Researcher: A lone tyrosine stands out in a site made largely of alanines and valines. It belongs to our target, a cupin type-1 domain-containing protein from unclassified Nitrososphaerota, possibly one domain of a longer chain.

The target sequence is MAGRGASQRARPEYFTGRVRLVEAARAGRGEATRVFDVRFYAGARTKLHSHTGPQVLVATAGSGSLVTYRRAGSRIVRVSRTRLSPGTAAYIPAGQLHTHGSTSAARMFSHIAVNLPARAGRESEAAWYDSDLSTYATRI

The starting nanobody, numbered sequentially rather than by an antibody scheme, is EVQLVESGGGLVQAGGSLRLSCVASGITVSTSSLAWYRQPPGNERDWVATIVYAFTVYADSVKGRFTVSRDNAKNTLYLQMNSLEPEDTATYYCWDIRRQIWGQGTLVTVSS

This is the structural model for those sequences.
């Protein structure tokens, strides 16, 4: 029997503002795929990160964006920006540096995140970088 | 090369049912991230549903009436549409999320 997990406040070192997460039910015992219902308040966003497995975002409410980046030597260079409105789905490859979150200080942004398995069927893991979006924006 | 081919559209009376198919080549439907969209006449494309592995998300306007499923042997994605309303009239598209590839669309007309 699968059920909805308790709502949790996201760890502040990984986000620029208030974010809440609820893990949705897993597909089965031992399933490496994980699914989250994520809410970003008042313009909050993730900080820069990547996952060891692919991730799919499905926007469900509000207005958000996905920004992707690449390394160029010691710099981080912005590659793309995709608007996330209800119904938009975005595929993020394993290892892809990105940020995402709200684009509206007035409204919440929410999405479903599907974290697909990494190599050898292992659970996907996030790697976080100690930066903020304004620092990377000025370098790009 | 990846191709998505929709079929199964047609004219149906309100309250009726219809099943759309999206036959894929160049990808494996069972492990792909896919979506259904629709474009009502004279309007922008609207999201209908997304399937990622065993997880499916539906737009509020179709929840409870539409169901997405797959037939892995036929490499086909389905959209089962029940309790159709005139507002469901649209061209329906299959969409590969990772590769950003659309099918050609199949027209559904719901008469009152």
């Amino acid at each position: 029997m699968a059920g909805r997990g308790a709502s949790q406040r996201a760890r502040p070192e990984y986000f620029t503002g208030r974010v809440r997460l609820v893990e949705a039910a897993r597909a089965g015992r031992g399933e490496a795929t994980r699914v989250f219902d994520v809410r970003f308040y008042a313009g909050a966003r993730t900080k820069l990160h990547s996952h060891t497995g692919p991730q799919v975002l499905v926007a469900t409410a509000g207005s958000g964006s996905l920004v992707t980046y690449r390394r160029a030597g010691s710099r981080i260079v912005r590659v793309s920006r995709t608007r996330l409105s209800p119904g938009t789905a975005a595929y993020i490859p394993a290892g892809q540096l990105h940020t995402h979150g709200s684009t509206s200080a007035a409204r919440m942004f929410s999405h479903i995140a599907v974290n697909l398995p990494a190599r050898a069927g292992r659970e996907s893991e996030a790697a976080w970088y100690d930066s903020d979006l304004s620092t990377y924006a000025t370098r790009i | 090369e990846v191709q998505l081919v929709e079929s199964g559209g047609g004219l149906v009376q309100a309250g009726g049912s219809l099943r759309l198919s999206c036959v894929a080549s160049g990808i494996t439907v069972s492990t792909s991230s896919l979506a259904w969209y629709r474009q009502p006449p004279g309007n922008e494309r609207d999201w209908v549903a997304t399937i990622v592995y065993a997880f499916t998300v539906y737009a509020d306007s179709v929840k409870g009436r539409f169901t997405v499923s797959r037939d892995n042997a036929k490499n086909t994605l389905y959209l089962q549409m029940n309790s159709l309303e005139p507002e469901d009239t649209a061209t329906y598209y299959c969409w590969d999320i990772r590769r950003q590839i659309w099918g050609q669309g199949t027209l559904v007309t719901v008469s009152s």

How do they meet?

Modeller: The structures are computed, and each effect comes from a prediction model's score for the interface, not from measurement. The binder's CDR2 lies over hydrophobic target strands, while CDR3 reaches target A89, A90 and that tyrosine, Y91. Framework Y37 hydrogen-bonds to the backbone of target G87.

Researcher: What does the mutation A54W in CDR2 do?

Modeller: It is predicted to improve binding and becomes the baseline. Alanine only grazes target A27, whereas tryptophan spreads over A25, R26, A27, T33 and V35. Binder F55 also gains target A25. The broad ring probably covers surface that a methyl group cannot reach.

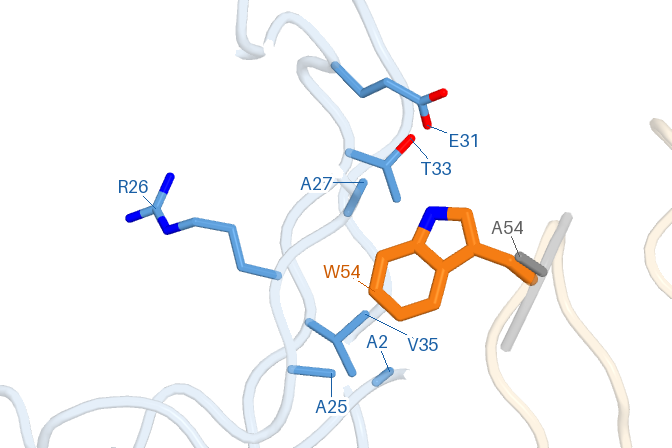
A54W is shown near target A25, R26, A27, T33 and V35, with the old side chain gray, the new one orange and target residues blue. Here and below, any dashes link polar atoms that lie close in one sampled model; the text counts only contacts that most of the models share.

Researcher: And F55L, next door?

Modeller: Computed binding goes down sharply. Phenylalanine rests against target A25, V35 and I112; with leucine, the model finds no reliable arrangement of the complex. Hydrophobicity alone seems insufficient without a flat ring.

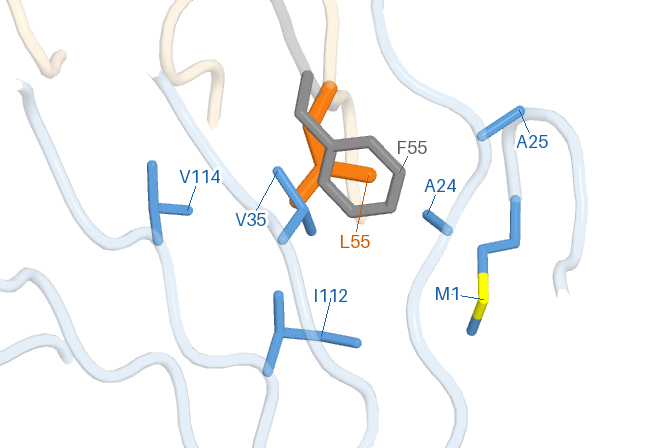
F55L is shown with target A25, V35 and I112.

Researcher: How does W54S compare?

Modeller: It is inferior by the score. Serine merely brushes target A27 and G28, apparently too short to replace tryptophan's coverage from A25 to V35.

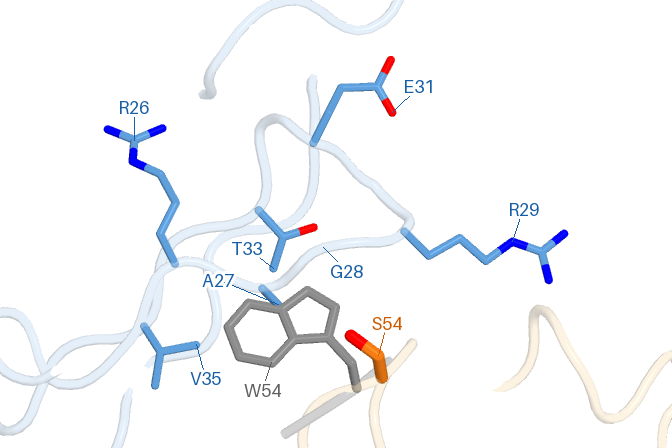
W54S appears beside target R26, A27, G28, T33 and V35.

Researcher: What about F55D?

Modeller: It is predicted to impair binding severely, and the binder's placement becomes uncertain. Aspartate removes the ring and would bring a charge against target A25, V35 and I112, which cannot compensate for the water it would shed.

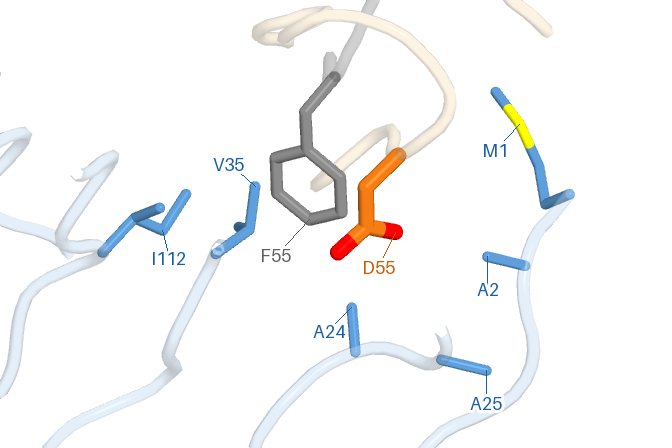
F55D is drawn with target A24, A25, V35 and I112.

Researcher: What happens with V52F, also in CDR2?

Modeller: Computed binding falls steeply. Valine nestles against target V56 and V114, but phenylalanine yields no dependable pose. The ring may be too bulky for that space.

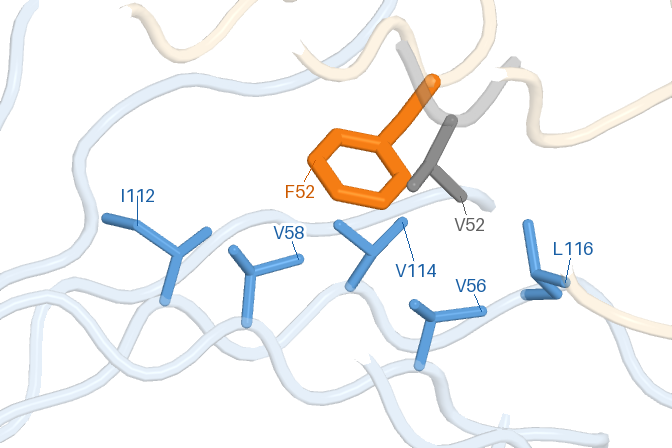
V52F is shown among target V56, V58, V114 and L116.

Researcher: And F55Y?

Modeller: This is predicted to boost binding, so it joins W54 in the baseline. Tyrosine keeps phenylalanine's contacts with target A25, V35 and I112, while binder Y53 loses touch with target T33. The retained ring suits the patch, but these contacts don't explain the gain.

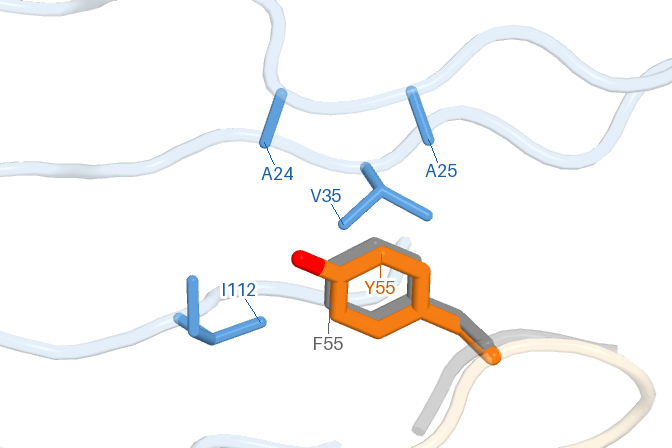
F55Y appears with target A24, A25, V35 and I112.

Researcher: Where does V52A leave us?

Modeller: With a design far inferior by the score, and no trustworthy pose. Alanine probably leaves a gap where valine's branches meet target V56 and V114, so shrinking this residue looks costly too.

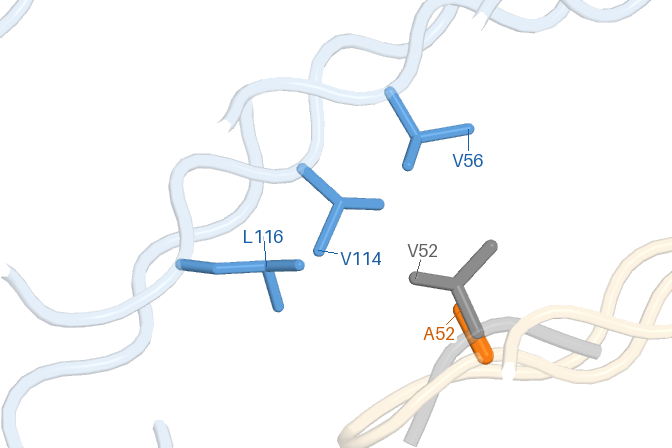
V52A is laid onto the earlier design's pose beside target V56, V114 and L116.

Researcher: What does V52W give?

Modeller: A large drop in computed binding. Valine's fit against target V56 and V114 gives way to an uncertain pose, consistent with crowding by a large ring.

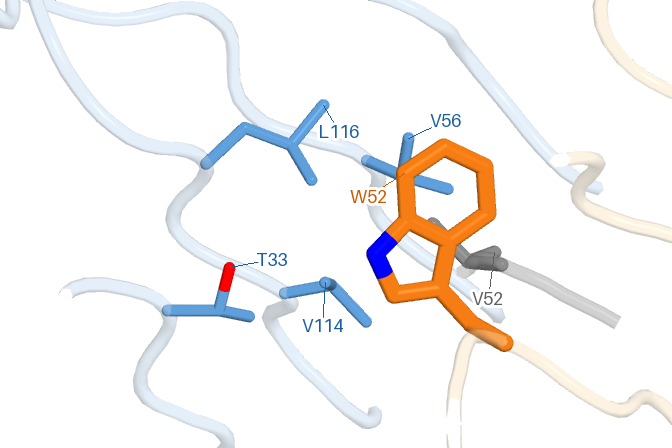
V52W is drawn near target T33, V56, V114 and L116.

Researcher: In CDR3, what is the effect of R98K?

Modeller: Computed binding is essentially unchanged, and the baseline keeps arginine. Both residues lie against target Y91. Each offers a long, flexible, positively charged side chain, a common partner for an aromatic ring.

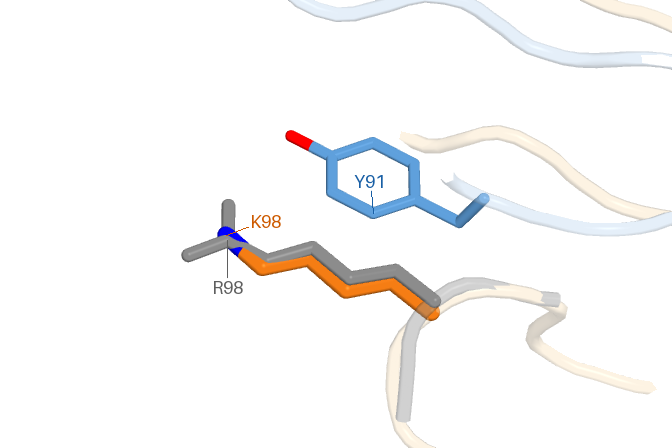
R98K is shown beside target Y91.

Researcher: Back in CDR2, what about Y53H?

Modeller: It is predicted to improve binding greatly and is carried forward with W54 and Y55. Tyrosine leans on target L116. Histidine keeps that contact, settles against target T33 and hydrogen-bonds to it, while binder W54 gains target E31. The smaller, polar ring plausibly suits this border between polar and greasy residues.

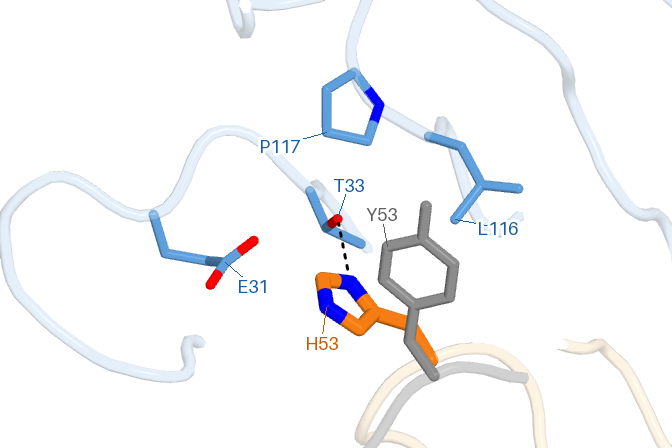
Y53H appears with target E31, T33, L116 and P117.

Researcher: How does V57I fare in the same loop?

Modeller: It is level with the baseline by the score, so valine stays. Both branched side chains touch target V58 and I112; the extra carbon seems tolerated without adding anything.

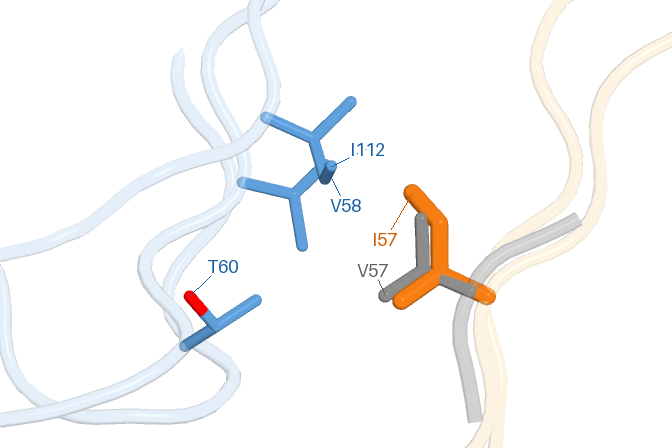
V57I is drawn with target V58, T60 and I112.

Researcher: And V57F?

Modeller: That is predicted to diminish binding drastically, leaving no convincing pose. The space beside target V58 and I112 apparently accepts valine or isoleucine but not a rigid ring.

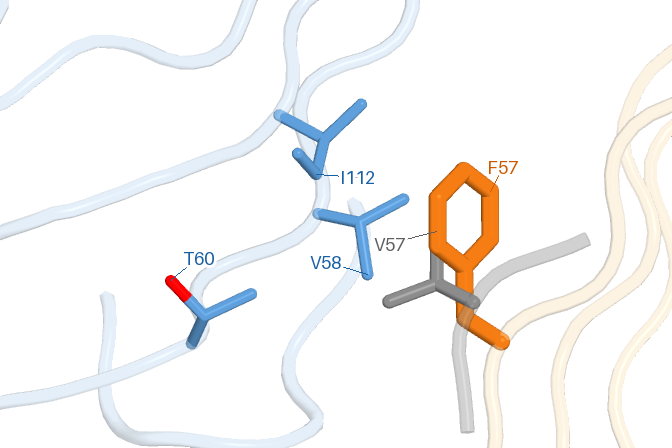
V57F is shown near target V58, T60 and I112.

Researcher: What does W54A do to the present baseline?

Modeller: Computed binding goes down a long way. Tryptophan spans target A25, R26, A27, E31, T33 and V35, while alanine holds no consistent contact. H53 and Y55 evidently cannot make up for that loss.

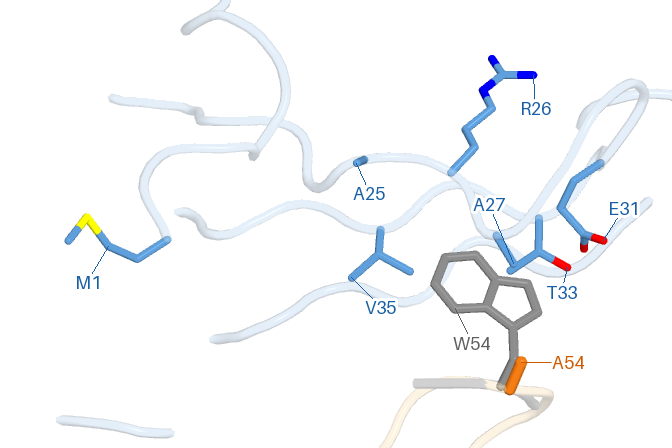
W54A appears beside target A25, R26, A27, E31, T33 and V35.

Researcher: What about R98Y?

Modeller: It is much inferior by the score. Tyrosine still touches target Y91, as arginine does, so the contacts leave the drop unexplained. Since lysine is tolerated, positive charge or flexibility may matter.

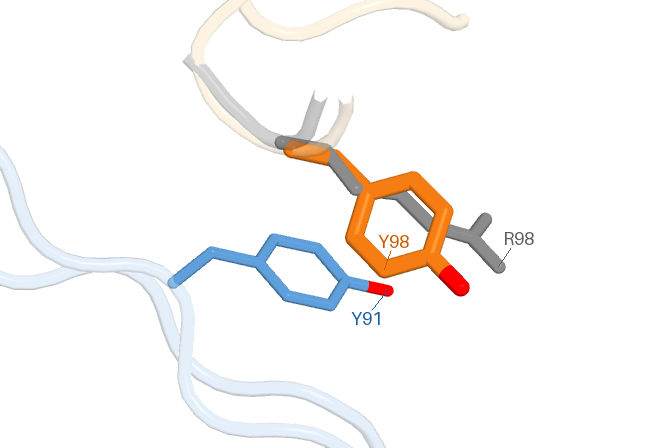
R98Y is drawn next to target Y91.

Researcher: And V52E?

Modeller: It is predicted to impair binding heavily, with no reliable placement. In this baseline, valine meets target V56, V114 and L116. Glutamate would probably bury an unpaired charge there, besides losing valine's compact shape.

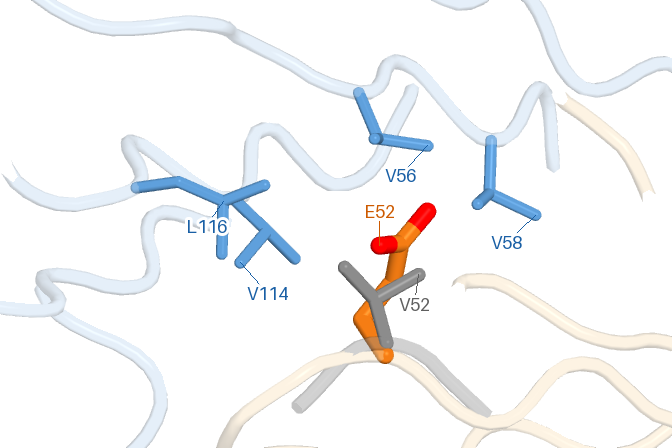
V52E is laid onto the earlier design's pose among target V56, V58, V114 and L116.

Researcher: How does W54S fare with H53 and Y55 present?

Modeller: Computed binding drops sharply, a larger setback than in its earlier round. Serine keeps none of tryptophan's contacts steadily, and binder Y55 loses target A25. That suggests W54 also helps seat its neighbour.

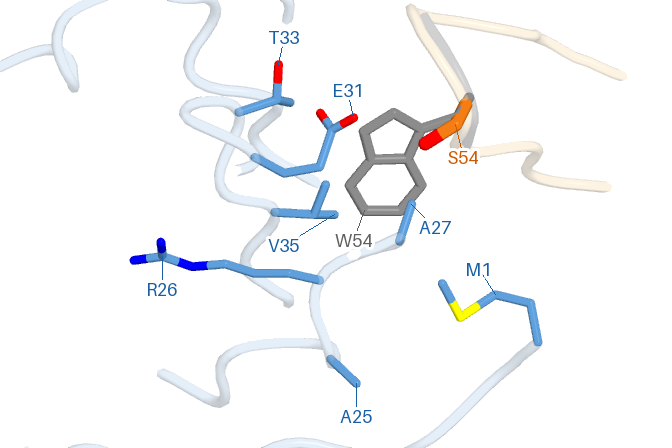
W54S is shown with target A25, R26, A27, E31, T33 and V35.

Researcher: Which design comes out best overall?

Modeller: The one carrying Y53H, A54W and F55Y. It is far superior to the start by the score, and its predicted interface is confident.

Its sequence is EVQLVESGGGLVQAGGSLRLSCVASGITVSTSSLAWYRQPPGNERDWVATIVHWYTVYADSVKGRFTVSRDNAKNTLYLQMNSLEPEDTATYYCWDIRRQIWGQGTLVTVSS

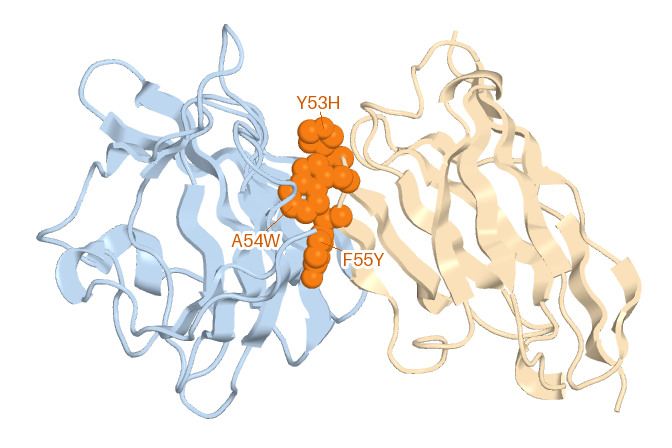
The whole final complex has the target in pale blue, the binder in pale orange and the side chains that differ from the start as orange spheres.

Researcher: So what does this target want from a binder?

Modeller: The predictions favor a closely fitted CDR2. They call for valine at binder position 52, against target V56, V114 and L116, and histidine at 53, hydrogen-bonding to target T33. Position 54 does best with tryptophan across the target's A25 to A27 loop and nearby E31, T33 and V35. Position 55 wants an aromatic ring, preferably tyrosine, against target A25, V35 and I112. Valine or isoleucine serves at 57, and arginine or lysine at 98, beside target Y91. Binder Y37, W47, T50 and I97 also make contact, but their preferences are untested.

The predictions argue against rings at 52 or 57, alanine or glutamate at 52, small residues at 54, leucine or aspartate at 55, and tyrosine at 98.